# Design review: a helical minibinder for a Bacteroides Rieske domain-containing protein

The target is a Rieske domain-containing protein from an unclassified Bacteroides, possibly just one domain of it: MYKFFFFFLVIFFLPGCNDTFYSSIPNAPVNFICSLAQSPYVIITTTNQFFTVQKTSSGFSGINTAGQKISGNKYGFYFGYGGILVGNSAFNGYCAFDLACPYEYKEYNKKVSVELQTDGIGTAICPVCQTKYDLNNGGIPKEGDSKERLKPYKVTLFMENGVENIAVSN

The starting binder is 81 residues long: LWFFISMMKNMSKEEKIKFLRRNIIGQERFIEMLREYLQELQRSGDNSERTRRKIRRVRILLRLVEFDNEMMKMMLKMLEA

The predicted pose of the binder on its target:
């Protein structure tokens, strides 16, 4: 009885459900899908190109690294805690992150969305703490006070009716 | 490159010049950052297959961006002539 109880507790703690990912940013549902054959999303088929999407009162909005605006219906989509950033990174190919700055959340309990830059090198910057996040290298901080990278999300490529799509999920 | 060329179809001459200049500068910054990535990977002393693949990927990407940069510079010269 004692021996089986101890073994059960060890299994419960060892399954690694917390070992695959670690972030201070709160869990919130993520589900976003777009066509990689359609402007303005098609830009991310090129390396070092990114876009953002954030929830609005009537749908969602964002911008890509070429300055094209994004808008649409949020029906059935979820945008995480601070919004999502999606792109094509130099080291990891297709990638996605939450827009929430980990430093502002961890230190000040503030929800501050990082801003996609048009600097040509895949930077997102927190407008409050000025931390620069390297989107081409896993969202790691490269300048500023943050010690934590942007929260990553899963990306999946799939074909539908002969068109390539990208799905962002958690 | 192709996507950016198609964007310029709806721009005025002055908008095209500004767009090209911004992209040329951004590409030059990205080329420099890719060279820094390459130096860091080589300085690490890591001879693993994963690191060698990263180095190859960065070298290929660097050549592609350098080509795009030269093409945009040529387009800018033609537009300003």

Binder helix 1 lies against target Val42, Ile43, Gln49, Ala66 and Gln68. Helix 2 meets target Asn48, Phe91, Ile121, Asp134 and Asn136, while helix 3 rests on the loop residues Thr47, Ala90 and Phe91. All structures and outcomes here are computed, and none is measured. Each trial substitutes binder residues in the current lead, the best design up to that point, and is judged against it.

## 1. p.Phe3Tyr

Binder Phe3, in helix 1, rests against target Val42 and Ile43. With tyrosine here the modelled interface improves, and the variant becomes the current lead. The ring keeps its hydrophobic partners and now hydrogen-bonds to target Ser39 and Gln68. The added hydroxyl probably suits a spot where nonpolar surface borders polar side chains.

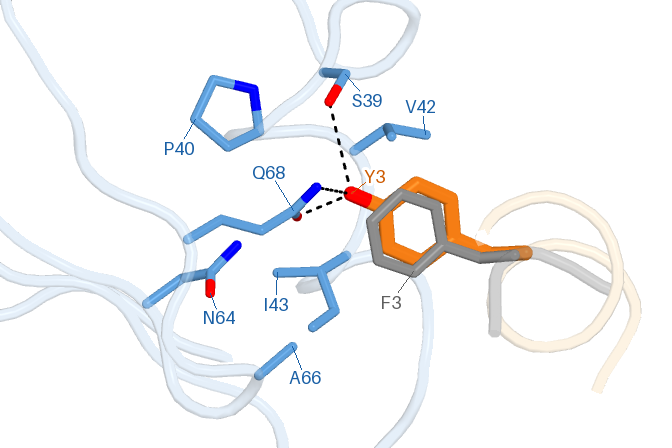
The p.Phe3Tyr substitution near target Ser39, Val42, Ile43 and Gln68, with the old side chain gray, the new one orange and target residues blue. In every panel, a dashed line is a polar contact in that particular model; only those that persist from model to model count as bonds in the text.

## 2. p.Leu61Phe

In helix 3, binder Leu61 contacts target Thr47 and Ala90. Phenylalanine is predicted to impair binding severely and is dropped. The variant cannot be placed reliably on the target, so its contacts are unknown. A rigid ring may fit poorly where leucine nestles between small residues.

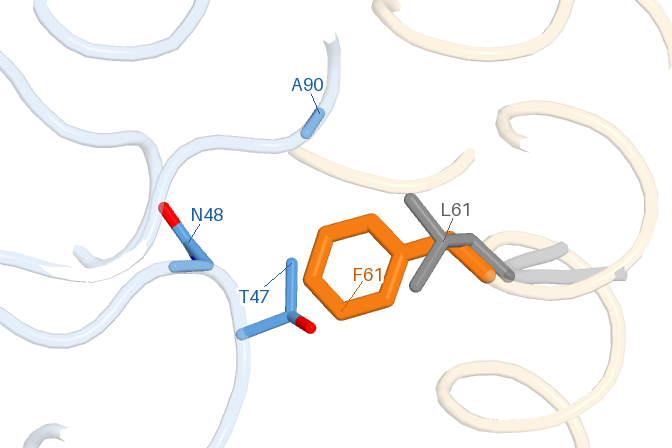
The p.Leu61Phe variant laid onto the earlier pose, beside target Thr47, Asn48 and Ala90.

## 3. p.Phe30Tyr

Binder Phe30, in helix 2, leans on target Asn48 in the current lead. Tyrosine brings a large predicted loss and is not kept. No dependable binding arrangement emerges. One possibility is that the hydroxyl, unlike that of binder Tyr3, finds neither room nor a partner.

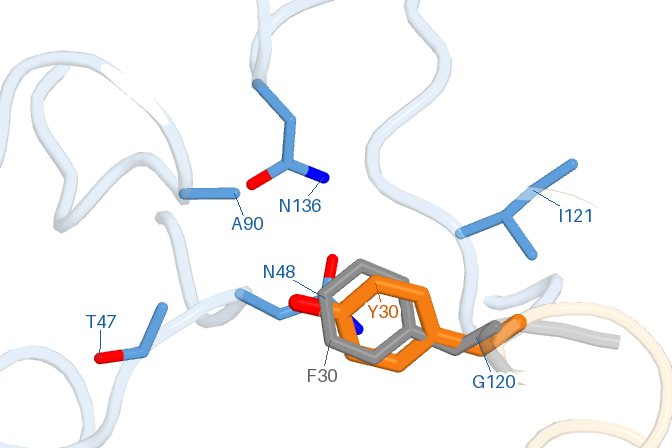
The p.Phe30Tyr variant overlaid on the earlier pose, near target Asn48, Ala90 and Ile121.

## 4. p.Tyr37Phe

Binder Tyr37, further along helix 2, touches target Phe91 and hydrogen-bonds to target Asp134. The modelled interface deteriorates sharply, so tyrosine stays. Phenylalanine still meets Phe91, as binder Met33 now does, but the bond to Asp134 is gone. Binder Phe4 also leaves target Gln49, and binder Arg57 stops packing against target Ala90 and Phe91. The bond to the aspartate seems to anchor this design.

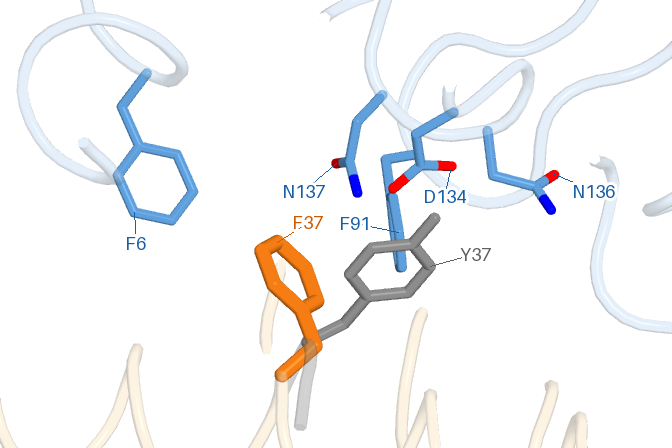
The p.Tyr37Phe substitution beside target Phe91, Asp134 and Asn136.

## 5. p.Met7His

Binder Met7, in helix 1, lies across target Ala66 and Gln68. Histidine underperforms in silico and is set aside. It touches and hydrogen-bonds to Gln68 but loses Ala66. Binder Tyr3 also loses its bond to target Ser39, and binder Arg57 its packing on target Ala90. The new bond apparently cannot replace methionine's flexible, nonpolar reach.

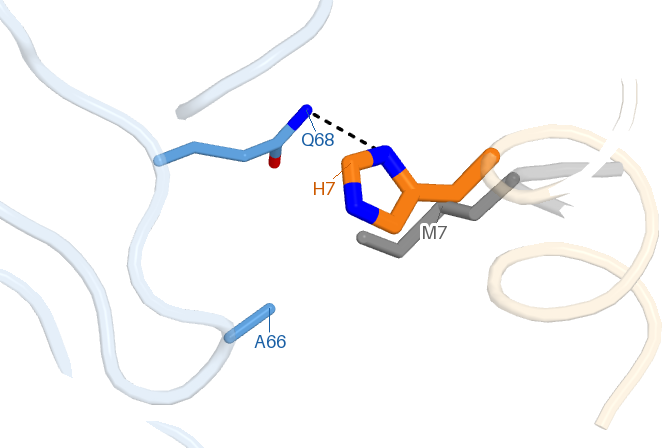
The p.Met7His substitution with target Ala66 and Gln68.

## 6. p.Phe30Ser

Serine replaces the binder's Phe30 ring, which sits against target Asn48. The substitution is predicted to be strongly deleterious and is discarded. Ser30 hydrogen-bonds to target Thr45, Thr46 and the backbone of Val42, but the binder has adopted a different pose. Together with the tyrosine result, this suggests the original pose depends on both the size and the nonpolar character of phenylalanine.

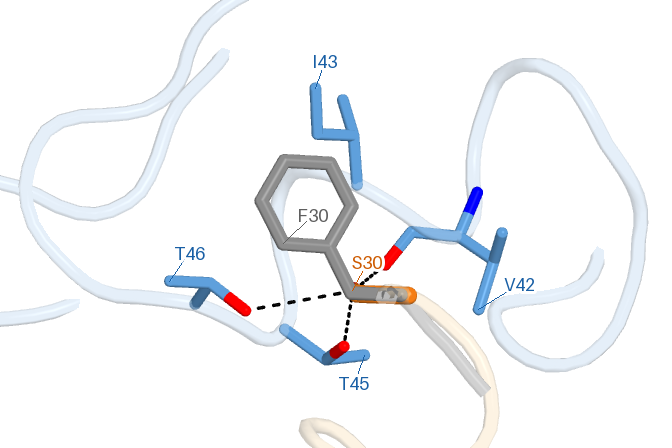
The p.Phe30Ser substitution near target Val42, Thr45 and Thr46, with the old binder laid onto the new pose.

## 7. p.Arg22Leu/p.Lys54Arg

Binder Arg22, in helix 2, grazes target Ala66, and binder Lys54, in helix 3, rests on target Phe91. The pair is predicted to impair binding, leaving the current lead in place. Leu22 has no lasting target contact, and Arg54 only brushes target Phe91 and Asn92. Binder Leu34 gains contact with Phe91, but hydrogen bonds disappear from binder Tyr3 to target Ser39, binder Tyr37 to target Asp134, and binder Arg57 to the target Ala90 backbone. Those losses may explain the result, though neither substitution can be singled out.

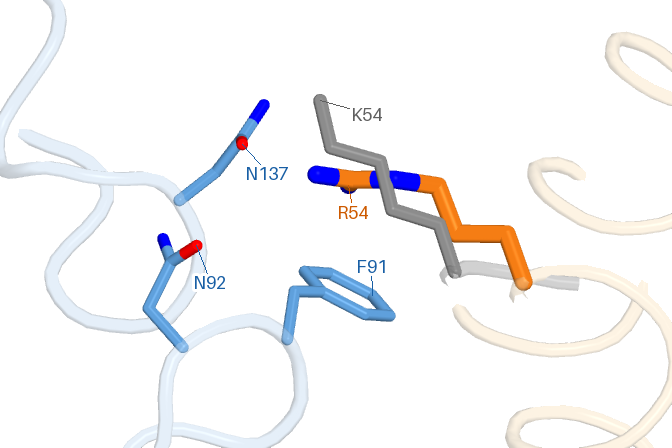
The p.Lys54Arg substitution beside target Phe91, Asn92 and Asn137.

## 8. p.Phe4Pro/p.Tyr37Asp

Binder Phe4, in helix 1, covers target Ile43 and Gln49, while binder Tyr37 engages target Phe91 and Asp134. This variant underperforms badly in silico and is dropped. Its placement on the target is uncertain. Both aromatic rings are gone, proline can distort a helix, and the new aspartate could repel target Asp134, so either substitution might be responsible.

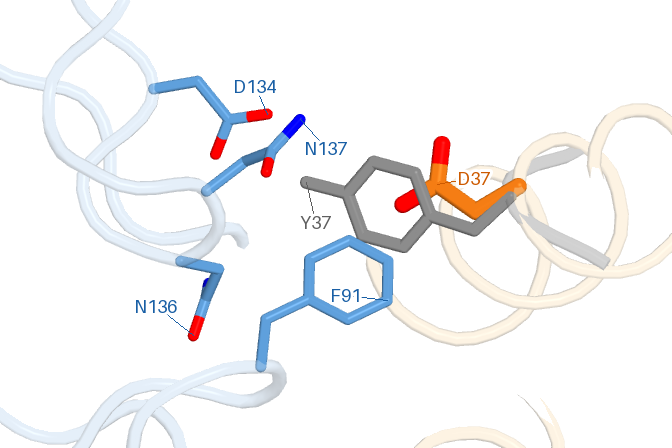
The p.Tyr37Asp substitution, with the variant laid onto the earlier pose near target Phe91 and Asp134.

## 9. p.Met33Tyr/p.Val58Met

Binder Met33, in helix 2, contacts target Ile121 and Asn136, and binder Val58, in helix 3, contacts target Phe91. The result is a predicted gain, and both substitutions enter the current lead. Tyr33 packs against target Phe91, Asp134 and Asn136 and hydrogen-bonds to Asp134, while Met58 stays on Phe91. Binder Tyr37 gives up its own bond to Asp134, and binder Arg57 loses its hold on target Ala90. Tyr33 appears to take over the anchoring role, although the benefit belongs to the pair.

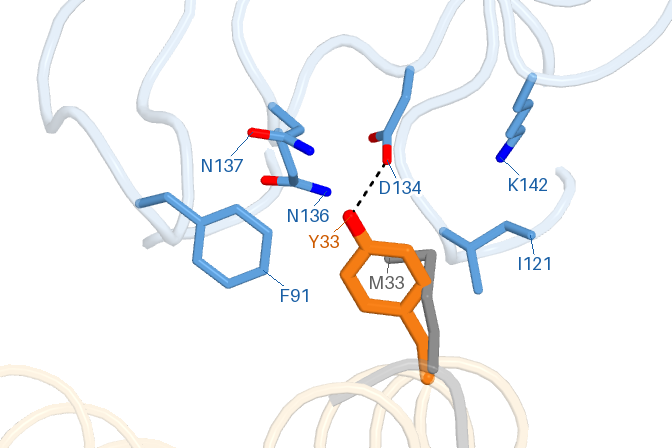
The p.Met33Tyr substitution among target Phe91, Ile121, Asp134 and Asn136.

## 10. p.Phe4Gln/p.Arg22Leu

Binder Phe4 spans target Ile43 and Gln49, and binder Arg22 lightly touches target Ala66. The modelled interface deteriorates, and neither substitution is kept. Gln4 only skims Gln49, and Leu22 again has no persistent partner. Lost hydrophobic cover over Ile43 is a plausible cause, but p.Arg22Leu, common to this trial and trial 7, may contribute.

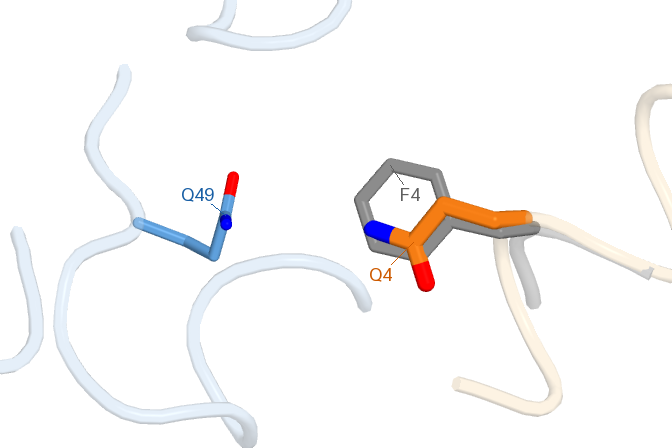
The p.Phe4Gln substitution beside target Gln49, with the old binder laid onto the new pose.

## 11. p.Tyr33Phe/p.Tyr37Trp

Binder Tyr33 contacts target Phe91 and Asn136 and bonds to target Asp134, while binder Tyr37 contacts Phe91. A large predicted loss follows, so both tyrosines stay. The model finds no convincing pose. Neither position now offers Asp134 a hydroxyl, and tryptophan may also crowd Phe91; the two effects cannot be separated.

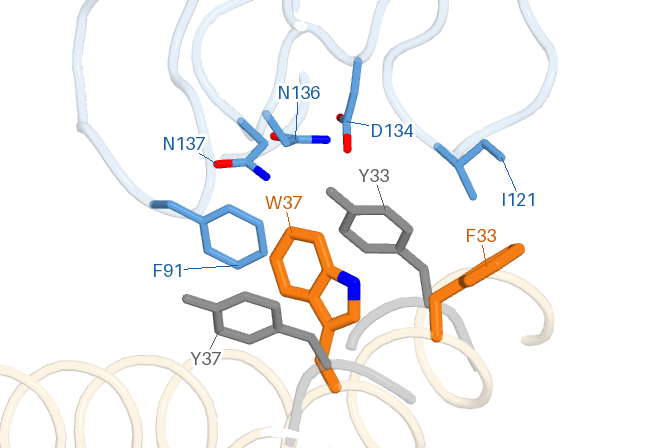
The p.Tyr33Phe/p.Tyr37Trp variant overlaid on the earlier pose, around target Phe91, Asp134 and Asn136.

## 12. p.Tyr3Phe/p.Ile60Thr

Binder Tyr3 bonds to target Ser39 and Gln68 and packs against target Val42, Ile43 and Gln68. Binder Ile60, in helix 3, makes no regular contact with the target. The combination is predicted to be deleterious and is not adopted. Phe3 retains only Val42 and Ile43, and Thr60 remains out of contact. This fits the value of the hydroxyl in trial 1, though threonine could also weaken its helix.

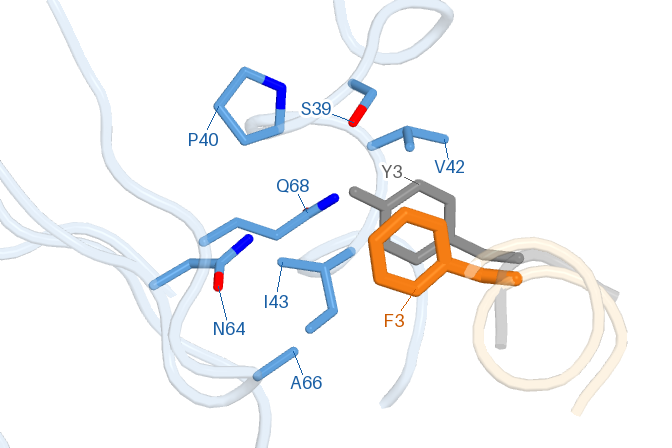
The p.Tyr3Phe substitution near target Ser39, Val42, Ile43 and Gln68.

## 13. p.Leu61Pro

Binder Leu61 bridges target Thr47 and Ala90. Proline makes the modelled interface deteriorate greatly, and leucine is retained. Pro61 reaches Thr47 but not Ala90, and probably disturbs helix 3 as well. Since phenylalanine also fares poorly, the position seems to call for a medium-sized, helix-friendly side chain.

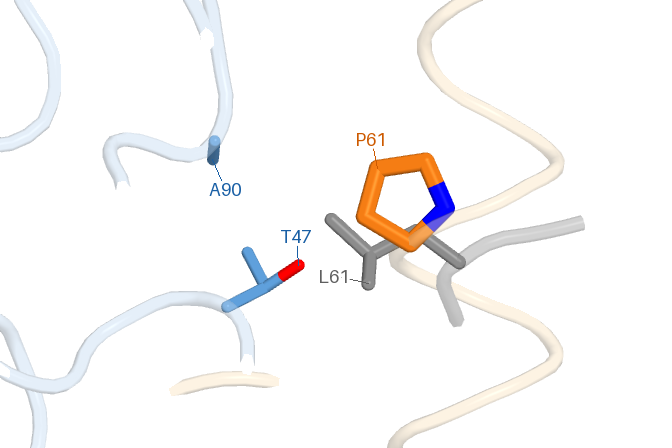
The p.Leu61Pro substitution with target Thr47 and Ala90.

## 14. p.Gly26Lys/p.Tyr37Phe

In helix 2, binder Gly26 makes only glancing contact with target Asp119 and Gly120, and binder Tyr37 rests on target Phe91. The variant outperforms the current lead in silico and replaces it. Lys26 lies along target Thr118 and Gly120, and Phe37 keeps the Phe91 contact. Lysine reaches further than glycine and favors a helix, which may help, but neither substitution is tested alone in this background. Unlike in trial 4, the position 37 hydroxyl seems dispensable, presumably because binder Tyr33 now serves target Asp134.

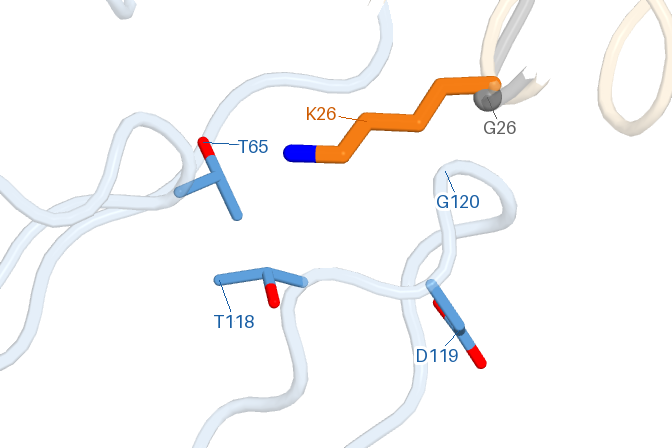
The p.Gly26Lys substitution beside target Thr118, Asp119 and Gly120.

## 15. p.Phe30Tyr/p.Lys54Gln

Binder Phe30 now contacts target Asn48 and Ala90, while binder Lys54 has no consistent target partner. The pair is predicted to impair binding heavily and is dropped. No trustworthy pose is found. Tyr30 is the likelier cause, since it has the same effect alone in trial 3, though Gln54 is not tested separately.

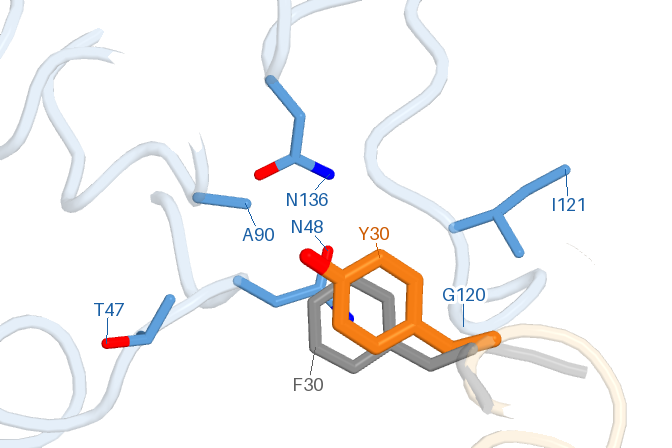
The p.Phe30Tyr substitution, with the variant laid onto the earlier pose near target Asn48, Ala90 and Ile121.

## The final design

The best design overall comes from trial 14 and carries p.Phe3Tyr/p.Gly26Lys/p.Met33Tyr/p.Tyr37Phe/p.Val58Met. It far outperforms the starting binder in silico, and its interface is predicted with confidence.

Its sequence is: LWYFISMMKNMSKEEKIKFLRRNIIKQERFIEYLREFLQELQRSGDNSERTRRKIRRMRILLRLVEFDNEMMKMMLKMLEA

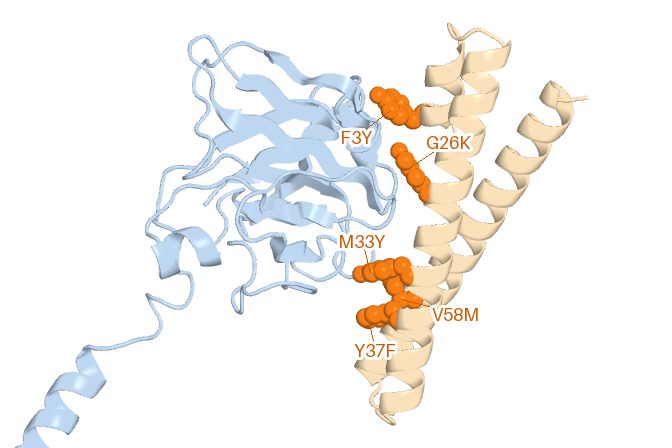
The whole final complex, with the target pale blue, the binder pale orange and side chains that differ from the start as orange spheres.

## What this target wants

On helix 1, the predictions favor tyrosine at binder position 3, covering target Val42 and Ile43 while bonding to Ser39 and Gln68. Beside it they favor nonpolar side chains: binder Phe4 against target Ile43 and Gln49, and binder Met7 across target Ala66 and Gln68.

On helix 2, they favor phenylalanine at binder position 30, against target Asn48 and Ala90, and a tyrosine hydroxyl for target Asp134. Binder Tyr33 supplies that hydroxyl, leaving binder Phe37 to pack with target Phe91. Binder Lys26 and Arg29 line the target loop from Thr118 to Gly120, with Arg29 bonding to the Asp119 backbone. On helix 3, binder Met58 covers target Ala90 and Phe91, and binder Leu61 fits against target Thr47 and Ala90. Support for Lys26, Tyr33, Phe37 and Met58 comes from paired substitutions.

The predictions disfavor tyrosine or serine at binder position 30, phenylalanine or proline at 61, and leaving target Asp134 without a hydrogen-bond donor. They also argue against trading nonpolar contact for a new hydrogen bond, as histidine does at binder position 7.